Interviewer: The target is a PilZ domain-containing protein: MIEKRAAQRHRVFKGGTITFESSGISCTVRNMSAGGAAIDLDTPVTLPQSFTLSIARDDFVRNCRTVWRSDKRVGLAFVQ

The starting binder is a nanobody, numbered sequentially: EVQLVESGGGLVQAGGSLRLSCVASGITEGSDWMAWYRQPPGNERDWVATIYKGKPYYADSVKGRFTVSRDNAKNTLYLQMNSLEPEDTATYYCWDFDYDIWGQGTLVTVSS

In silico complex, binder last:
Amino acid sequence: MIEKRAAQRHRVFKGGTITFESSGISCTVRNMSAGGAAIDLDTPVTLPQSFTLSIARDDFVRNCRTVWRSDKRVGLAFVQ
Amino acid sequence: EVQLVESGGGLVQAGGSLRLSCVASGITEGSDWMAWYRQPPGNERDWVATIYKGKPYYADSVKGRFTVSRDNAKNTLYLQMNSLEPEDTATYYCWDFDYDIWGQGTLVTVSS
């Protein structure tokens, strides 16, 4: 049986790491849901289209694509 | 209860067009961030298009062919799909960030 009810998004303030190739960038995860997250970057860096978001404290690692950006805030889609 | 219901899928010839609709029910306010995803047969669900605060964003594979739009008065998200290719065959899902819910999906089959 497929569960139709999705989890509610949660406001969080967790440190995370954006990883692509040999680079790692610190970020703050502002909001998180099953399908994506909103993060803040402290530096004005350009992200590649695909990368990994990890939250070490939560043992969380997901492949991501950037979907939108407004100033330092970036919306991520979780992909497989 | 909040629900998303996709419609508009079907069988279409390559080069054809379809318009998908996603109607949100049980919602009294609109979400700033809604998106379309698709799951090809036997593959993982992948991002297609997003609308965020009225601005559209697209995966590279659909740019120039697909258009996402939203009618806030009807709580409806649309996906206009033009120049369809067999590789676009998938179940298309609507997603709302604030409620973190998915619809049941609508199947699009593109034949050559």

Designer: Every structure and effect on binding here is a computer prediction, not a measurement.

Interviewer: The first design changes the binder's CDR3: Y to F at position 99 and D to Y at 100. Y99 grazes target A6–Q8; D100 meets Q8, S33 and A34, hydrogen-bonding to A34's backbone. What happens to affinity?

Designer: Predicted affinity decreases, with no reliable binding arrangement. Losing aspartate's hydrogen bond may contribute.

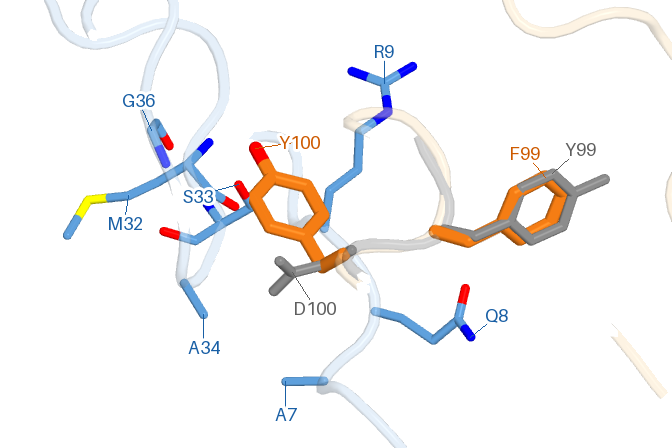
Positions 99 and 100 as F and Y, overlaid on the parent's pose near target A7–R9 and S33 (throughout the close-ups, old side chains are gray, new orange, target blue). These views use one predicted model apiece and draw its polar contacts as dashes; the text follows the consensus of the predictions, so the two can differ.

Interviewer: Take T to V at 50, in CDR2, and W to H at 95, in CDR3. T50 brushes target V67 and W68; W95 rests on G35. Is stronger binding likely?

Designer: Yes, it is predicted, and this becomes the parent. V50 sits against target V67, H95 hydrogen-bonds to S33, and the binder shifts, its D32 forming a salt bridge with target R9. Plausibly, valine suits a nonpolar neighbor and histidine a hydroxyl, but neither is tested alone.

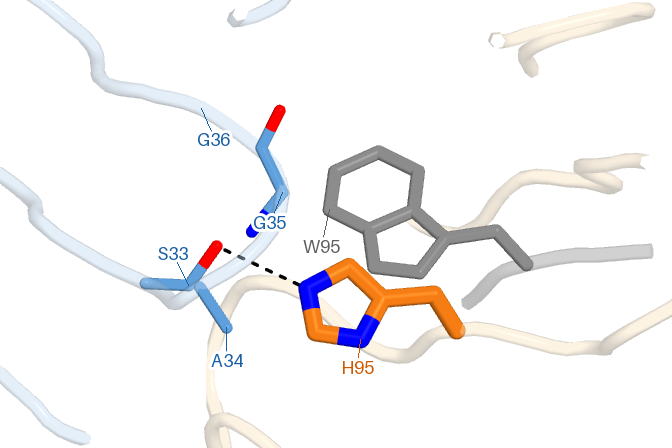
W to H at 95, beside target S33–G36.

Interviewer: Now V to H at 50, Y to W at 52 and H to T at 95. The old residues contact target V67, W68 and S33, respectively. Is this worse than the parent?

Designer: Yes, far worse in prediction, without a dependable pose. Larger rings may crowd target V67 and W68, while threonine may fall short of S33.

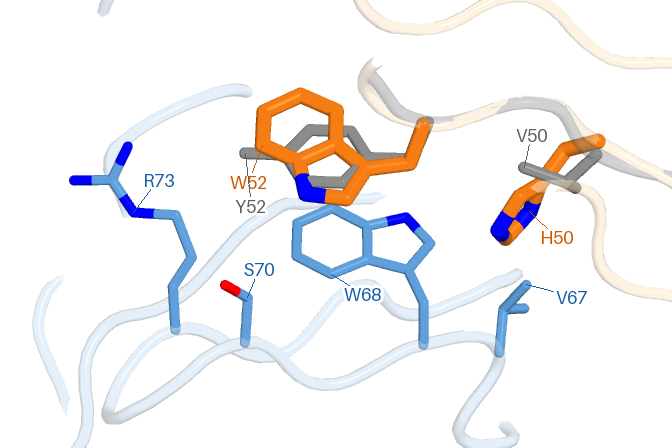
V to H at 50 and Y to W at 52, overlaid on the parent's pose near target V67 and W68.

Interviewer: Evaluate Y to R at 57, D to Y at 98 and Y to L at 99. Y57 lies against target V67 and W68, D98 pairs with R9 and H10's backbone, and Y99 covers A7–R9.

Designer: Computed affinity falls sharply, and placement is uncertain. Removing the negative charge facing target R9 is one possible cause.

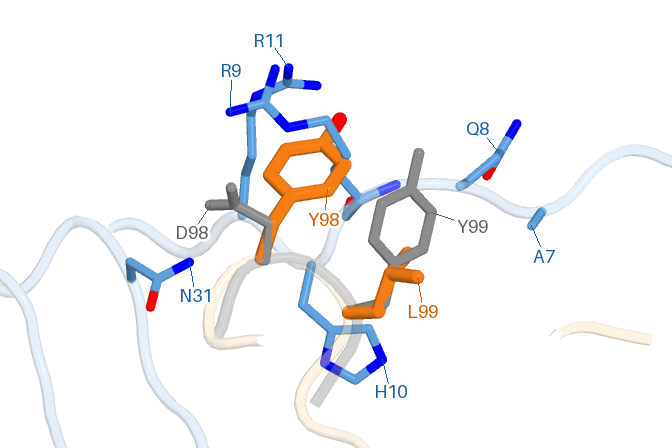
D to Y at 98 and Y to L at 99, overlaid on the parent's pose near target A7–R11.

Interviewer: Would G to S at 30, in CDR1, and F to I at 97 strengthen binding? G30's backbone hydrogen-bonds to target R9; F97's bonds to N31, and the residue lies over G35 and G36.

Designer: No, predicted binding is much weaker, with no trustworthy pose. Glycines expose flat backbone, which a ring may cover better than branched isoleucine.

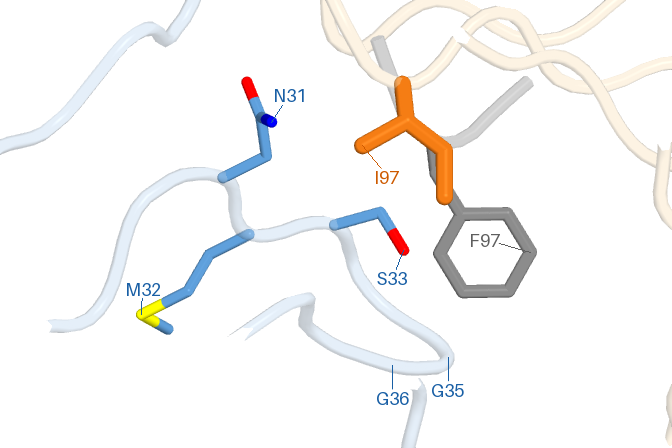
F to I at 97, near target N31–S33, G35 and G36.

Interviewer: Are we worse off with T to V at 28 and G to D at 30? T28 has no consistent partner; G30 has that backbone bond to target R9.

Designer: No, predicted binding is comparable, and the parent stays. V28 only skims target A6 and A7. D30 keeps the bond, presumably because it needs no particular side chain.

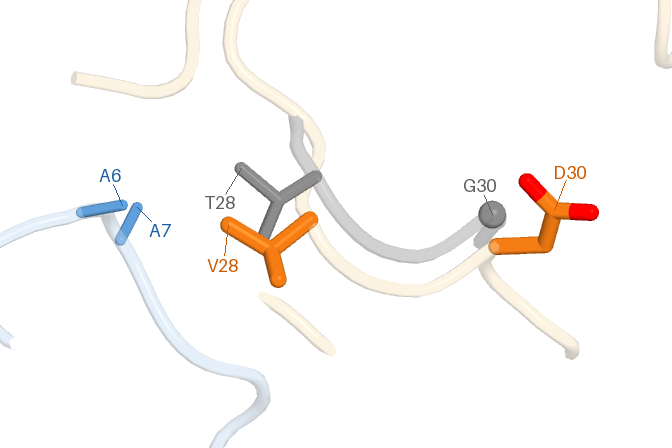
T to V at 28 and G to D at 30, with target A6 and A7.

Interviewer: Assess D to E at 98, which salt-bridges target R9, with Y to R at 99, which contacts A7–R9.

Designer: Modelled affinity decreases, and the pose is doubtful. Glutamate keeps the charge but lengthens its reach, and arginine may repel target R9.

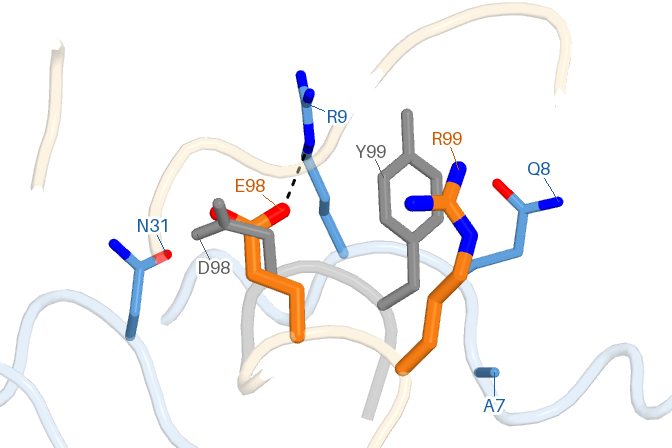
D to E at 98 and Y to R at 99, beside target A7–R9.

Interviewer: Should Y to P at 52 and D to T at 100 help? Y52 leans on target W68; D100 touches H10 and S33 and bonds to A34's backbone.

Designer: No, binding is expected to weaken greatly, with no credible arrangement. The design gives up both an aromatic contact and a charged hydrogen-bond acceptor; either could matter.

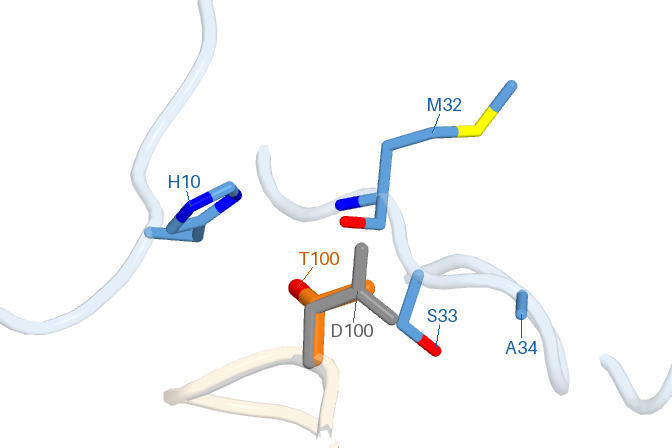
D to T at 100, overlaid on the parent's pose near target H10 and M32–A34.

Interviewer: Does binding suffer with Y to S at 52 and Y to H at 57? Both tyrosines meet target W68, and Y57 also V67.

Designer: Yes, severely, by prediction, and the binder has no clear placement. Smaller polar residues probably cover this hydrophobic patch poorly.

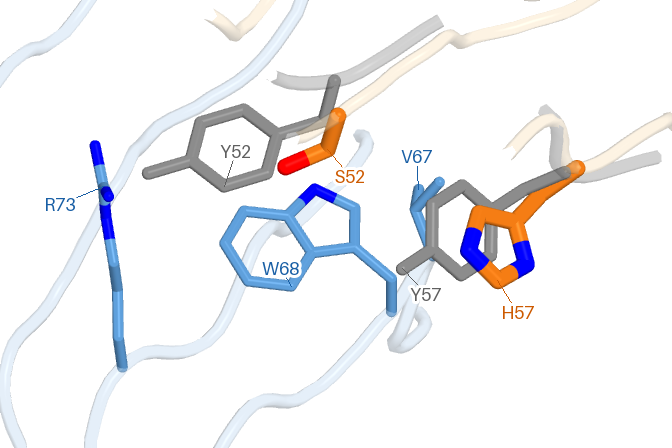
Y to S at 52 and Y to H at 57, near target V67, W68 and R73.

Interviewer: Consider W to E at 33, in CDR1, and Y to F at 52. W33 spans target N31, A37, A38, W68 and G75; Y52 adjoins W68. How does affinity respond?

Designer: It drops steeply in the prediction, leaving no convincing pose. Glutamate would put a charge against a largely nonpolar surface, though the other edit may share responsibility.

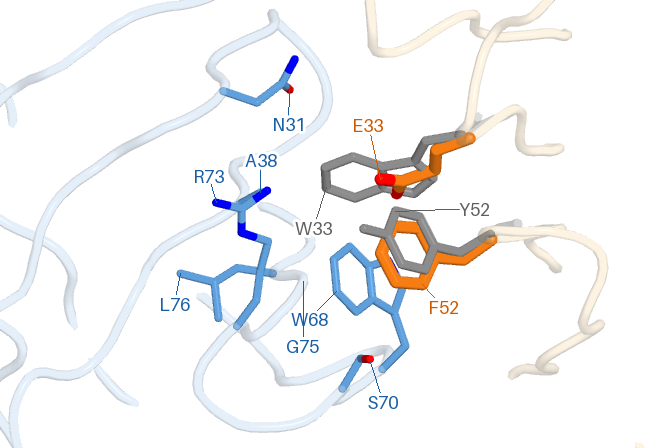
W to E at 33 and Y to F at 52, overlaid on the parent's pose near target A38, W68 and G75.

Interviewer: Might Y to F at 52, beside target W68, strengthen binding when combined with Y to R at 99, beside A7–R9?

Designer: No, it probably weakens it; the computed pose is unreliable. Arginine again faces a positive neighbor, and the lost hydroxyl at 52 could also count.

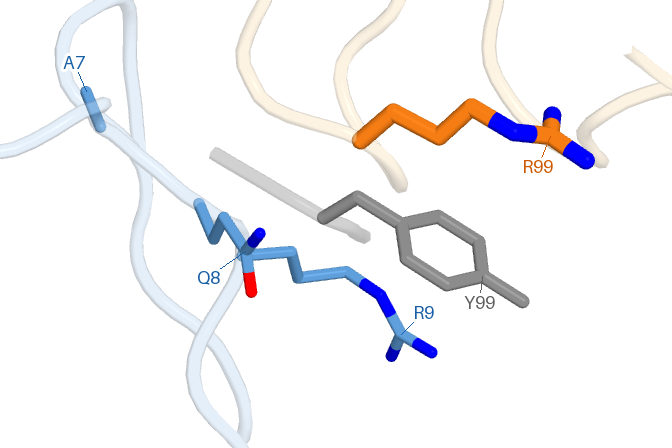
Y to R at 99, near target A7–R9.

Interviewer: Next come G to P at 26, Y to G at 57 and Y to F at 99. G26 grazes target A7, Y57 contacts V67 and W68, and Y99 meets A7–R9. Is this worse?

Designer: No, it is predicted to bind better and becomes the parent. P26 and G57 make no lasting contact, and F99 retains target R9. Binder W33, Y37 and H95 gain contacts with target V67, A77 and G35, while D32's salt bridge disappears. Closer seating may explain the gain, and Y57's ring appears dispensable here.

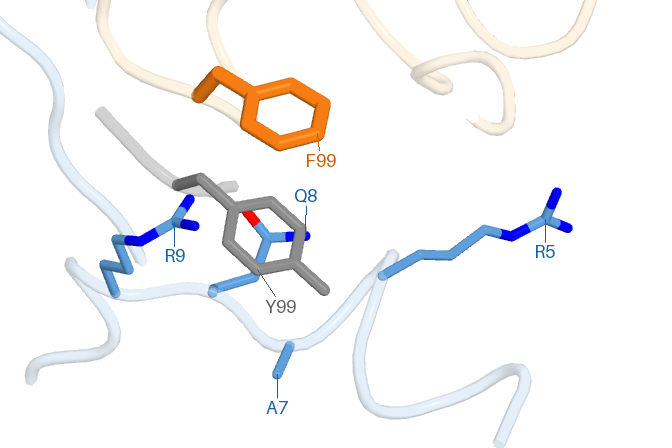
Y to F at 99, near target R5 and A7–R9.

Interviewer: Evaluate Y to F at 52 with D to Y at 100. Y52 contacts target W68; D100 touches S33 and hydrogen-bonds to H10 and A34's backbone.

Designer: Predicted affinity plunges, with no dependable placement. A bulky ring may not fit where aspartate makes those bonds, though both edits have appeared only in losing combinations.

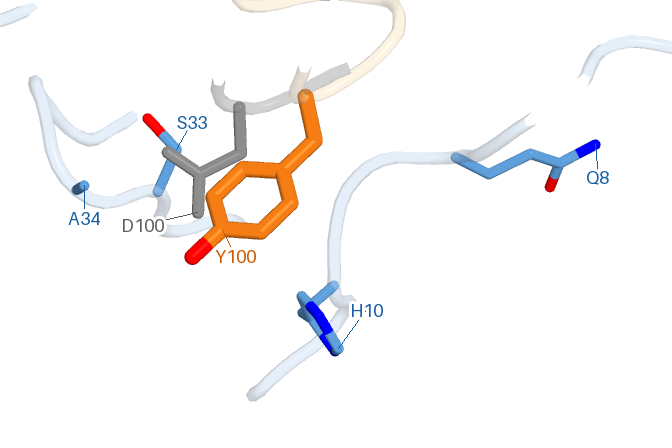
D to Y at 100, near target Q8, H10, S33 and A34.

Interviewer: Are D to Y at 98 and F to Y at 99 likely to help? D98 now just brushes target Q8 and R9; F99 rests against R9.

Designer: No, modelled binding is far weaker and the pose unresolved. Such light contacts don't explain it; aspartate might support the loop's shape.

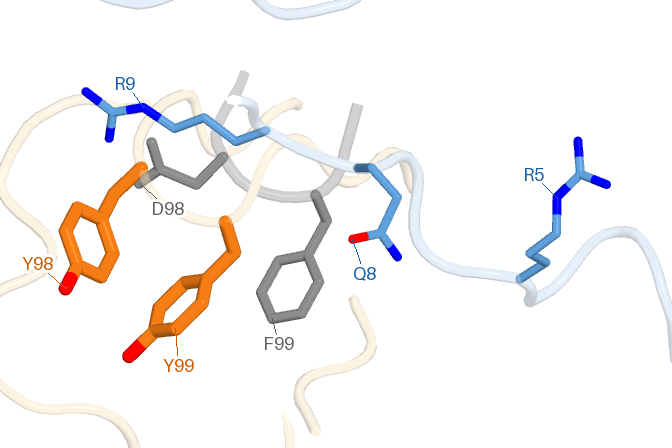
D to Y at 98 and F to Y at 99, near target R5, Q8 and R9.

Interviewer: Is binding poorer with F to R at 99 and D to E at 100? F99 contacts target R9; D100 engages H10, S33 and A34.

Designer: Yes, much poorer, as computed. R99 merely grazes target Q8; E100 keeps the A34 bond but loses H10. Binder H95 and W102 also lose target G35 and A34, suggesting that the longer side chains unseat the loop.

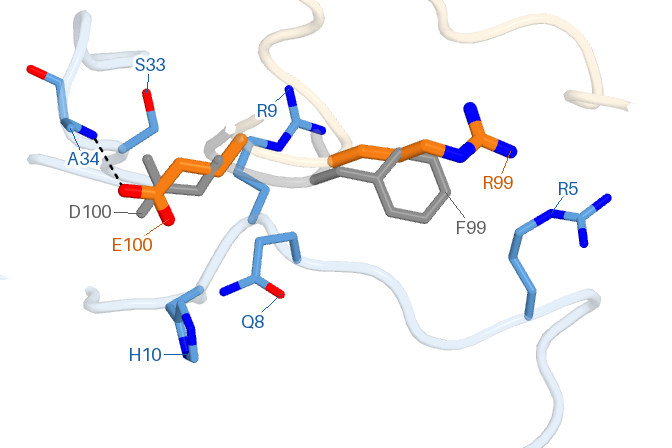
F to R at 99 and D to E at 100, near target Q8–H10, S33 and A34.

Interviewer: What is the effect of G to D at 30 and F to Y at 99? G30 lightly touches target R5, and F99 lies against R9.

Designer: Predicted affinity increases, and both edits are kept. D30's backbone hydrogen-bonds to target R5, while Y99 meets E3, R5 and A6. An acid and a polar ring plausibly suit this arginine-bearing stretch. Neither improved its earlier combination, so context seems important.

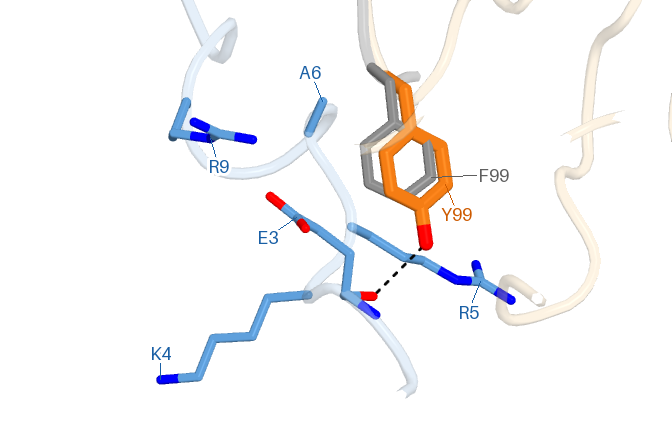
F to Y at 99, near target E3–A6 and R9.

Interviewer: Which design is best overall?

Designer: That last one, carrying P26, D30, V50, G57 and H95, with Y99 restored. It is predicted to bind far better than the start, with moderate confidence in the interface: EVQLVESGGGLVQAGGSLRLSCVASPITEDSDWMAWYRQPPGNERDWVAVIYKGKPGYADSVKGRFTVSRDNAKNTLYLQMNSLEPEDTATYYCHDFDYDIWGQGTLVTVSS

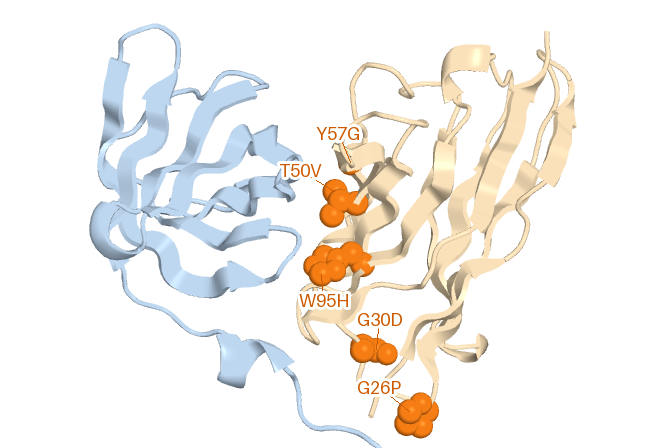
The final complex, with the target pale blue, the binder pale orange and side chains differing from the start as orange spheres.

Interviewer: What does this target want from a binder?

Designer: The predictions favor hydrophobic cover around target A37, V67, W68 and A77, supplied by binder W33, W47, V50 and Y52. Along target N31–A37, they favor a flat ring at binder 97 and hydrogen-bonding side chains: Y37, H95 and a short acid at 100. Binder D46 pairs with target R65, while D30 and an aromatic residue at 99 meet the target's N-terminal stretch.

They disfavor arginine at binder 99, charge at 33, longer side chains at 100, and replacing Y52, F97 or D98. Because every design combines edits, these preferences remain inferences.